The target is the preprotein translocase subunit SecB from an unclassified Treponema: MNNEYTEFVKAIELSAVNLVESHEKVFFTPSDAQLDKVKIDTEHAYNKDDPINQDSTLLNHHKYKFTFSVDDKTYFVAEYIVFIAFTIKDKETVERLLKIEEIKQMFINKQIDRLVWSYLRGIVMDAFNKHSLRPIPLPLLC

The starting binder is a nanobody of 113 residues: QVQLQESGGGLVQPGGSLRLSCAASGTTFRLQGLGWYRQAPGKERELVASIYGVGYAIYAESVEGRFTISRDNVKNTLYLQMNSLKPEDTAMYYCRDLFDGSWGQGTQVTVSS

Backbone model:
């Protein structure tokens, strides 16, 4: 399984991570004391039916909603649609290995989710700054 | 809880055109990923076109250049413009929310001489 996953990763190359749509809303500005206890709620969905091999590209769309709260009150919401694309270097290898559910799940969990999260960490920091809020970084993924 | 309602299907001659509509409600429309799928008799449901955000569109090879997906965020409506229709396009057409997986009930398109 690890050898097959490595073979799969060598058959592709990251070509794009793009912000497709965003929506950000400030409800109120918390005090500095309240910001010591910020709660972050994350909702995530992705399109399971994205085409695997359109124009020699793997495409995947992710929707994230981040809800930031203090004292059980939401003060900032940020929603994003992100597009991530990989160029296929070896089509036969990709078509064969993506039929294996474990390889597909490892690709999503180890590559796509981590790349998108890292990208969104930067976007969220900029969003706080744009709205004159003290930035709260997204936590590490387990 | 996205609710989807398709319309605009019908009988058309080969080479003709139809425009399908899908009214969507229940969430912020511009943040939906939306798609059209079709199912011909005896076949599995297949993706025809998808759209994310205000204009990021993807098409199946069989319809590229003939079909155009679009959305109107004021009317909360998804469209599929189908031109140069072929008998092979005969199917039940479904609208879908690509993130939560909700389906509409479908509208029949029949292309026959």
């Amino acid at each position: 399984m690890n050898n097959e996953y490595t073979e799969f990763v060598k058959a592709i190359e990251l070509s794009a991570v793009n912000l497709v749509e965003s929506h950000e809303k400030v409800f109120f500005t918390p005090s500095d004391a309240q910001l010591d206890k910020v709660k972050i709620d994350t909702e995530h969905a992705y399109n399971k039916d994205d085409p695997i091999n359109q124009d020699s590209t793997l495409l995947n769309h992710h929707k994230y909603k981040f809800t930031f709260s203090v004292d059980d009150k939401t003060y900032f919401v940020a929603e994003y649609i992100v597009f991530i694309a990989f160029t296929i270097k070896d089509k036969e290898t990709v078509e064969r290995l993506l039929k294996i559910e474990e390889i597909k799940q490892m690709f999503i969990n180890k590559q796509i989710d981590r790349l998108v999260w890292s990208y969104l960490r930067g976007i969220v920091m900029d969003a706080f700054n744009k709205h004159s809020l003290r930035p709260i970084p997204l936590p590490l993924l387990c | 809880q996205v609710q989807l309602q398709e319309s605009g299907g019908g009988l058309v001659q080969p080479g003709g055109s139809l425009r399908l509509s899908c009214a969507a409600s229940g969430t912020t429309f511009r943040l939906q990923g939306l798609g059209w799928y079709r199912q011909a008799p005896g076949k599995e449901r297949e993706l025809v076109a998808s759209i994310y955000g205000v204009g990021y569109a993807i098409y199946a090879e069989s319809v590229e250049g003939r079909f155009t997906i679009s959305r109107d965020n004021v009317k909360n409506t998804l469209y599929l413009q189908m031109n140069s229709l072929k008998p092979e396009d005969t199917a039940m057409y479904y609208c879908r929310d690509l993130f939560d997986g909700s389906w509409g009930q479908g509208t029949q398109v029949t292309v026959s001489s």

The site spans the target's strand residues V20 to H23, A45, I52, Q54, H61 to K63, E79 to I81 and F83, and loop residues Y46, N47 and D49. All structures and outcomes here are computed, not measured. Numbering runs sequentially along each chain, without an antibody scheme. Every mutation is made in the nanobody, on the template, meaning the best design so far. The starting template has no reliably modelled binding position, so its contacts are unknown.

## Mutant 1

What follows from changing three CDR2 tyrosines: Y to H at position 52, Y to F at 56 and Y to Q at 59?

The combination is predicted to be harmful. The nanobody still cannot be placed reliably, so no contacts explain why.

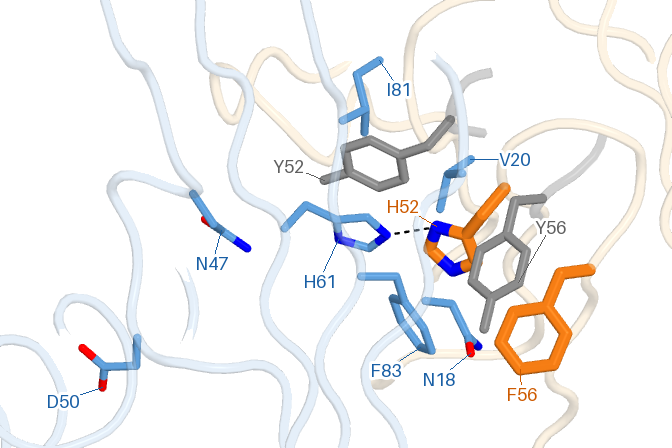
Y to H at 52 and Y to F at 56 near the target's V20, H61 and F83, with old side chains gray, new ones orange and target residues blue. These views use one predicted model apiece and draw its polar contacts as dashes; only those that persist from model to model count as bonds in the text.

## Mutant 2

What about Y to F at position 52 in CDR2, with L to P at 98 and F to L at 99 in CDR3?

This mutant comes out behind in the prediction, its placement still uncertain. Proline restricts the backbone, but its effect cannot be separated from the others.

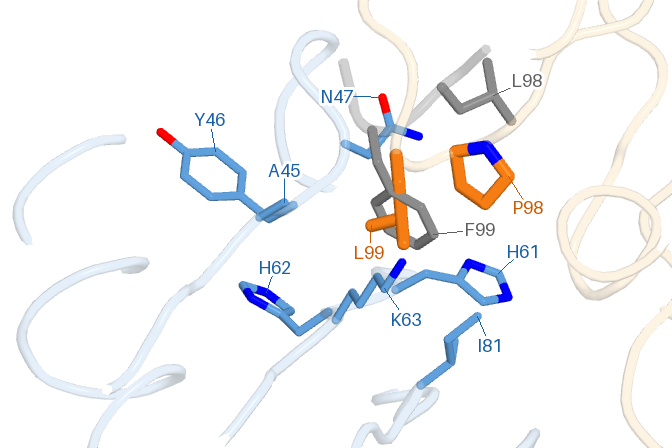
L to P at 98 and F to L at 99 near the target's A45, Y46 and N47.

## Mutant 3

How does Q to F at position 32, in CDR1, fare alone?

It is predicted to be harmful. Trading a polar amide for an aromatic ring yields no dependable pose.

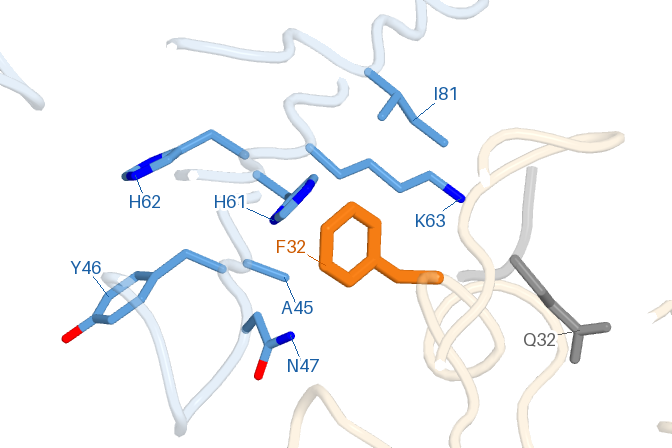
Q to F at 32 near the target's N47, H61 and I81.

## Mutant 4

What happens with one mutation per CDR: L to Y at position 31, I to F at 58 and L to R at 98?

The prediction puts this mutant behind. Two added rings and a positive charge leave the binding position unresolved.

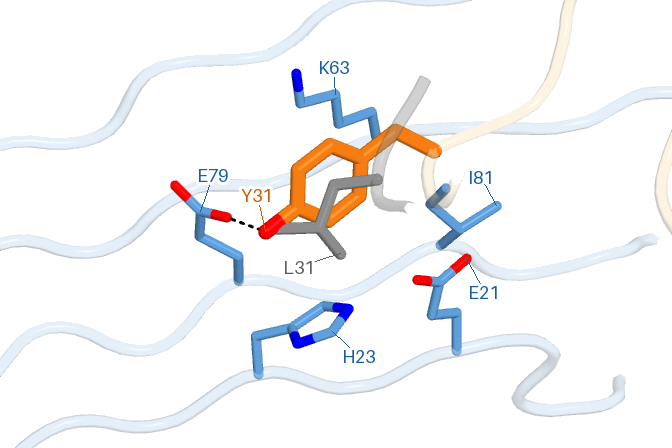
L to Y at 31 near the target's E21, H23 and E79.

## Mutant 5

And L to Y at position 31 with Y to H at 56 and F to I at 99?

This set is also predicted to be harmful, with no trustworthy contacts. Both mutants carrying tyrosine at 31 trail the template, but neither isolates it.

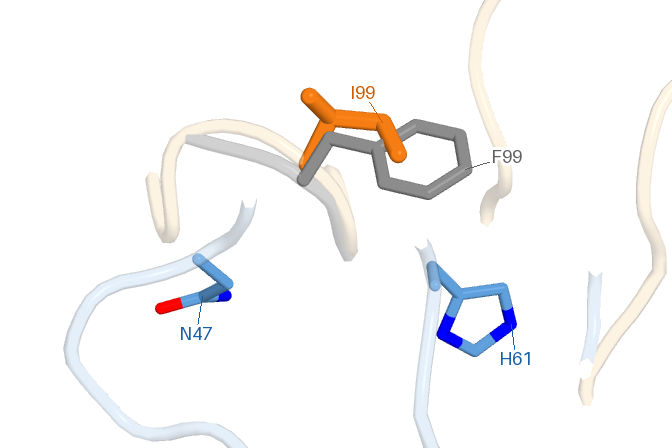
F to I at 99 near the target's N47 and H61, with the template laid onto the mutant's pose.

## Mutant 6

What does I to R at position 58, in CDR2, do alone?

It comes out ahead in the prediction and becomes the template. A credible pose appears, with the nanobody's R58 against the target's L59. Arginine's long stem can cover a hydrophobic group while its charged tip stays in water, which may suit this spot.

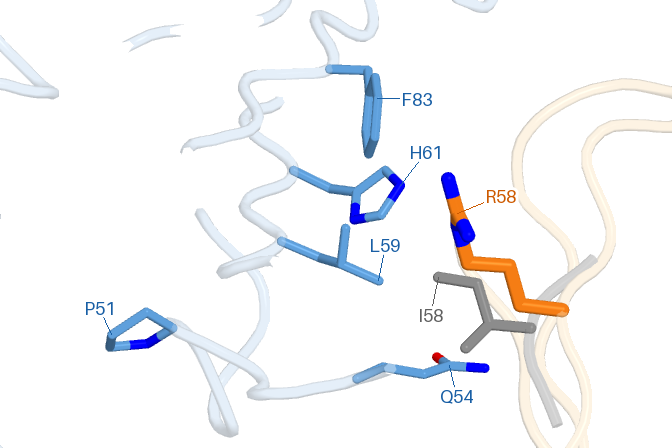
I to R at 58 near the target's Q54, L59 and F83.

## Mutant 7

The nanobody's R58 rests on the target's L59, while its L98 makes a backbone hydrogen bond with the target's K48 and its G101 grazes that lysine. What follows from R to K at position 58, L to T at 98 and G to E at 101?

The trio is predicted to be very harmful, and the pose becomes unreliable. Keeping a positive charge at 58 is not enough in this combination.

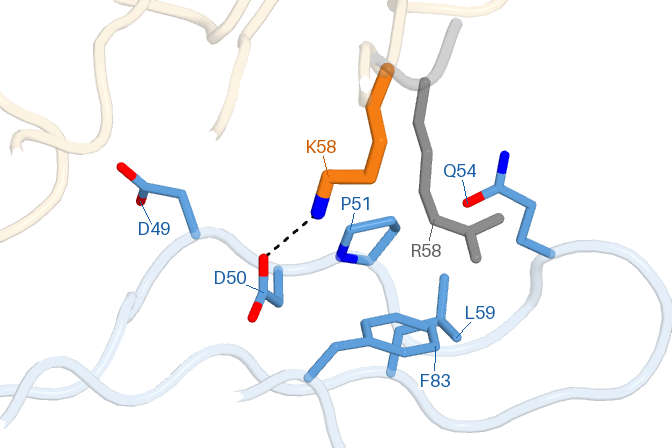
R to K at 58 near the target's P51, Q54 and L59.

## Mutant 8

The nanobody's Q32 only brushes the target's I81. How does Q to I at position 32 fare?

It falls far behind in the prediction and loses its defined placement. So light a contact does not explain that. Since phenylalanine also did poorly, glutamine's polarity may help shape CDR1.

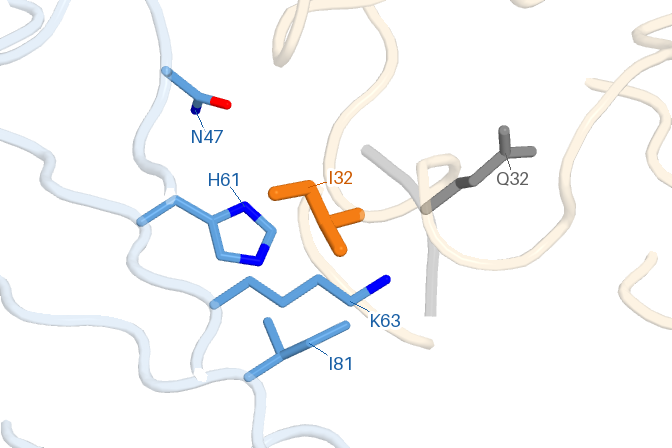
Q to I at 32 near the target's H61, K63 and I81.

## Mutant 9

The nanobody's Y56 lies on the target's V20 and F83, and its L98 bonds to the target's K48. Its F99 nestles among the target's A45, Y46, H61, H62, K63 and I81. What about Y to A at position 56, L to F at 98 and F to Y at 99?

These are predicted to be harmful, leaving no dependable pose. An added hydroxyl might crowd the space around 99, though the other mutations could be responsible.

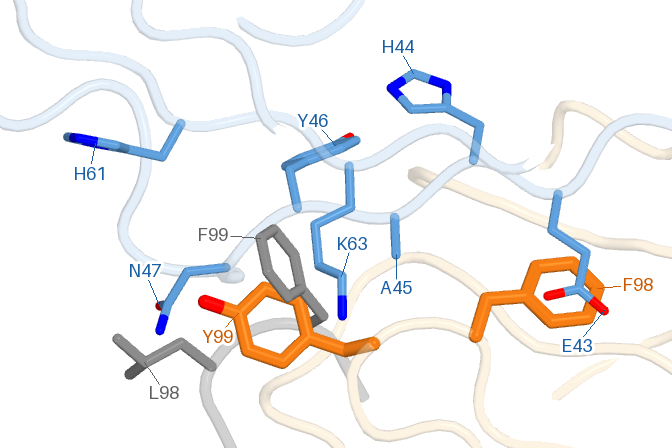
L to F at 98 and F to Y at 99 near the target's A45, Y46 and K63.

## Mutant 10

What does Y to M at position 56 do alone, replacing the ring on the target's V20 and F83?

It is predicted to be harmless, about level with the template, which stays. Methionine makes no consistent contact. The nanobody's Y52 also leaves the target's I81, and its L98 loses the bond to the target's K48. These contacts therefore seem dispensable.

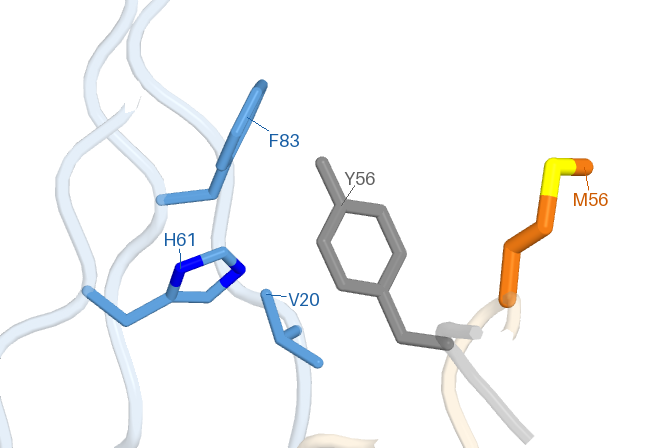
Y to M at 56 near the target's V20, H61 and F83.

## Mutant 11

The nanobody's V54, in CDR2, skims the target's E21, and its L98 and F99 sit as before. What comes of V to Y at position 54, L to E at 98 and F to W at 99?

The mutant comes out far behind in the prediction, without a reliable placement. Tryptophan may be too bulky, or glutamate repelled by the target's D49, but neither is tested alone.

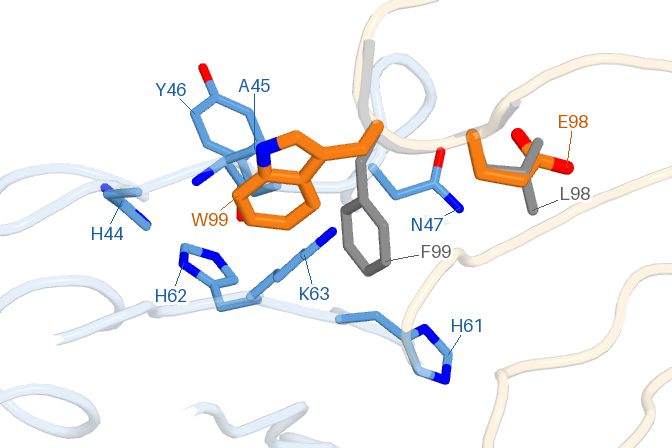
L to E at 98 and F to W at 99, overlaid on the template's pose near the target's Y46, N47 and K63.

## Mutant 12

The nanobody's Y52 hydrogen-bonds to the target's N47 and leans on its H61 and I81. What happens with Y to D at position 52, V to L at 54 and F to Q at 99?

They are predicted to be strongly harmful, and the pose is lost. Replacing two well-packed rings with smaller polar groups plausibly removes too much buried surface.

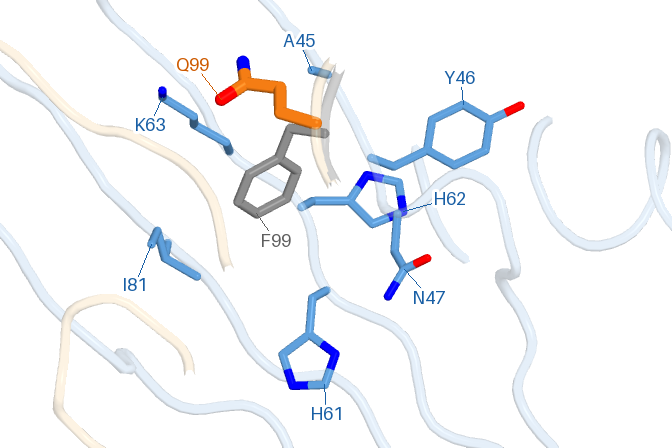
F to Q at 99, overlaid on the template's pose near the target's A45, H61 and I81.

## Mutant 13

The nanobody's L31 touches the target's E21, S22, H23, E79 and I81, and its backbone hydrogen-bonds to the target's K63. What about L to M at position 31, V to M at 54 and Y to N at 56?

This mutant comes out far ahead in the prediction and becomes the template. M31 keeps those contacts and adds the target's Y80. The backbone of M54 hydrogen-bonds to the target's E21, while N56 has no consistent partner.

Elsewhere, the nanobody's R30 gains a salt bridge to the target's E21 and its L98 settles on the target's N47, while its Y52 and L98 let go of the target's I81 and K48. Flexible methionine may fit the strands more closely, but no single mutation can be credited.

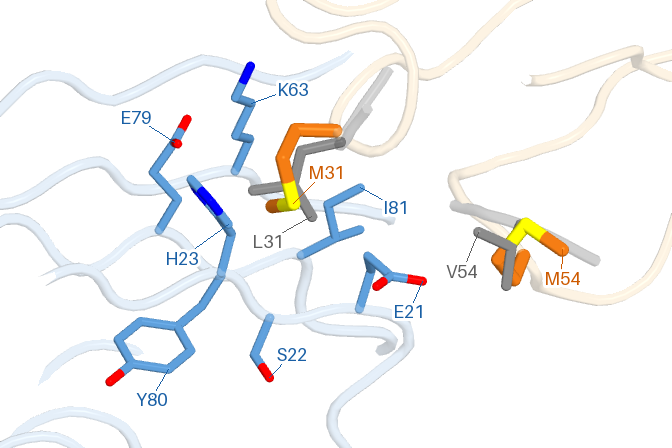
L to M at 31 and V to M at 54 near the target's E21, H23 and Y80.

## Mutant 14

Besides the contacts of M31, the nanobody's G55 grazes the target's V20, and its L98 touches and backbone-bonds to the target's N47. What follows from M to H at position 31, G to L at 55 and L to Y at 98?

The prediction finds them very harmful, and placement becomes uncertain. A rigid ring may fit poorly at 31, or CDR2 may need glycine's flexibility.

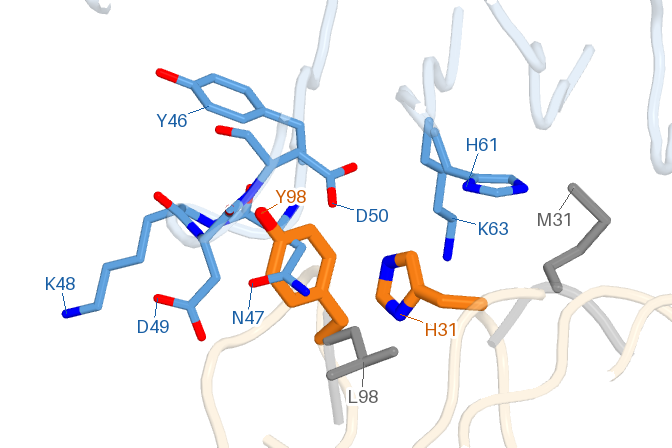
M to H at 31 and L to Y at 98, overlaid on the template's pose near the target's N47 and K63.

## Mutant 15

The nanobody's R58 still rests on the target's L59, and its L98 and F99 on the patch around the target's Y46. How do R to F at position 58, L to Q at 98 and F to P at 99 fare?

They land far behind in the prediction, with no credible pose. Losing the helpful arginine and the widely contacting ring is a likely cause.

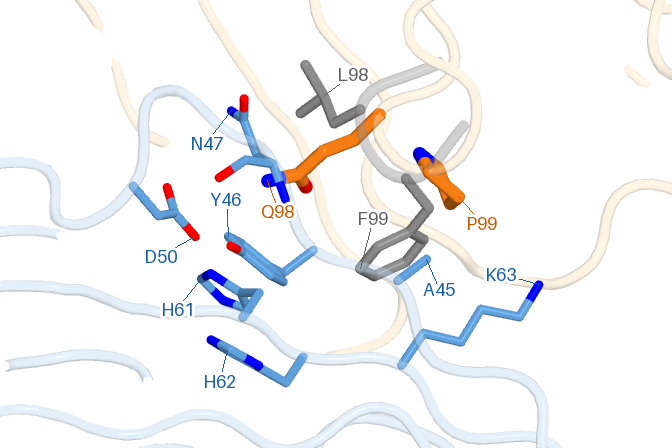
L to Q at 98 and F to P at 99, overlaid on the template's pose near the target's Y46 and N47.

## Mutant 16

In CDR1, the nanobody's T28 brushes the target's E79 and its R30 pairs with the target's E21, while its A57 in CDR2 has no regular contact. What about T to N at position 28, R to K at 30 and A to T at 57?

The set is predicted to be helpful and becomes the template. N28 hydrogen-bonds to the target's E79. K30 keeps the salt bridge and bonds to the backbone of the target's S22. Both touch the target's H23, while T57 finds no steady partner. Better-placed hydrogen-bond donors probably suit this acidic patch, though the mutations are not separated.

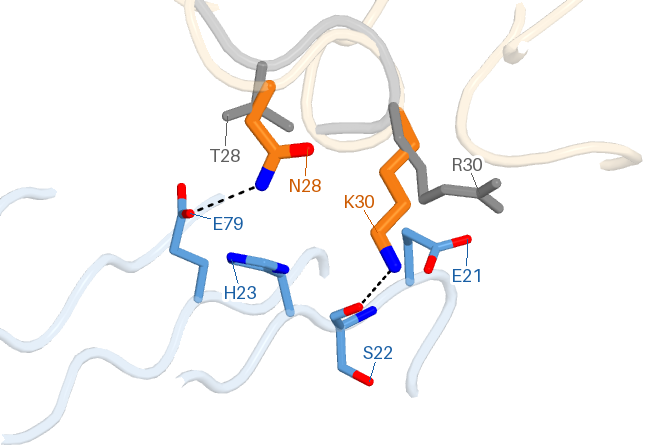
T to N at 28 and R to K at 30 near the target's E21, S22, H23 and E79.

## Mutant 17

The nanobody's Y52, Y59 and L98 touch the target's H61, Q54 (lightly) and N47, respectively. What comes of Y to G at position 52, Y to R at 59 and L to A at 98?

They are predicted to be severely harmful, and the pose is no longer dependable. Shrinking 52 and 98 probably leaves gaps at the interface.

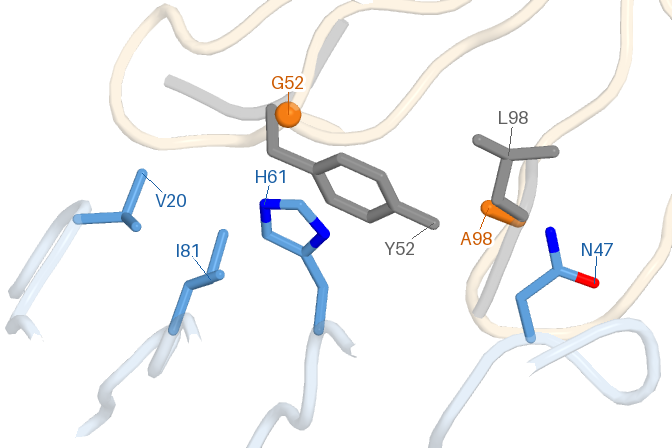
Y to G at 52 and L to A at 98, overlaid on the template's pose near the target's N47 and H61.

## Mutant 18

In CDR3, the nanobody's R96 forms a salt bridge with the target's D49. What happens with Y to D at position 52, Y to A at 59 and R to G at 96?

The mutant comes out far behind in the prediction and cannot be placed reliably. Removing the salt bridge and two rings at once could account for this.

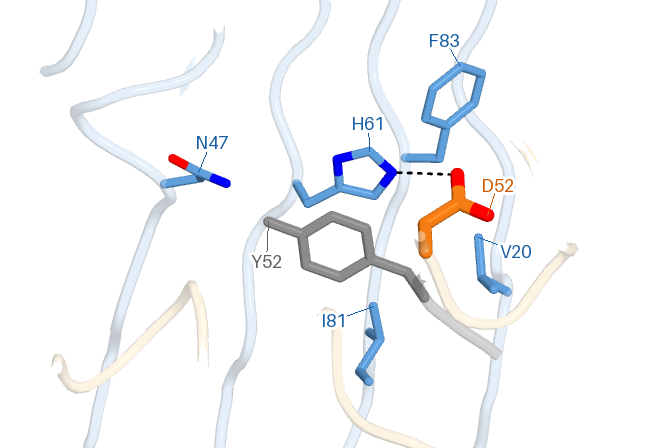
Y to D at 52 near the target's N47, H61 and I81.

## What the predictions favor

Mutant 16, which carries the mutations of mutants 6 and 13, is the best design, far ahead of the start and with a confidently modelled interface: QVQLQESGGGLVQPGGSLRLSCAASGTNFKMQGLGWYRQAPGKERELVASIYGMGNTRYAESVEGRFTISRDNVKNTLYLQMNSLKPEDTAMYYCRDLFDGSWGQGTQVTVSS

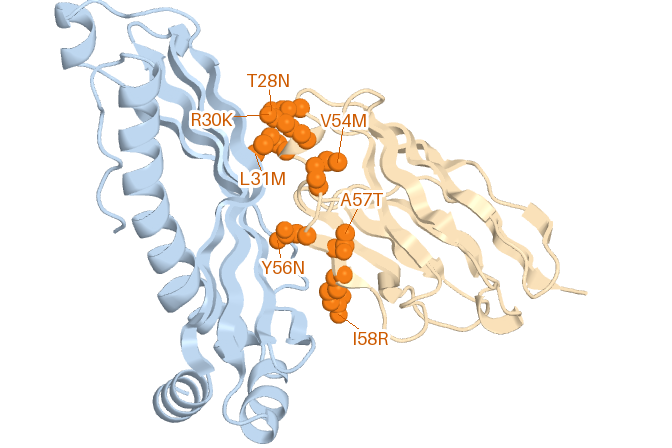
The final complex, with the target pale blue, the nanobody pale orange and the side chains that differ from the start as orange spheres.

In CDR1, the predictions favor a hydrogen-bond donor at 28 for the target's E79, a positive side chain at 30 for its E21, and a flexible hydrophobic one at 31 across its strands.

In CDR2, they favor tyrosine at 52 against the target's H61, and arginine at 58, the only gain traced to a single mutation. That arginine ends up against the target's I52 and hydrogen-bonded to its Q54. Position 56 needs no ring: its asparagine finally touches the target's V20 and bonds to its H61.

In CDR3, they favor arginine at 96 for the target's D49, leucine at 98 on its N47, and phenylalanine at 99 among its A45, Y46, H62, K63 and I81.

They argue against hydrophobic replacements for the nanobody's Q32. Rings at 31 and substitutions at 52, 98 or 99 also look risky, though these were tried only alongside other mutations.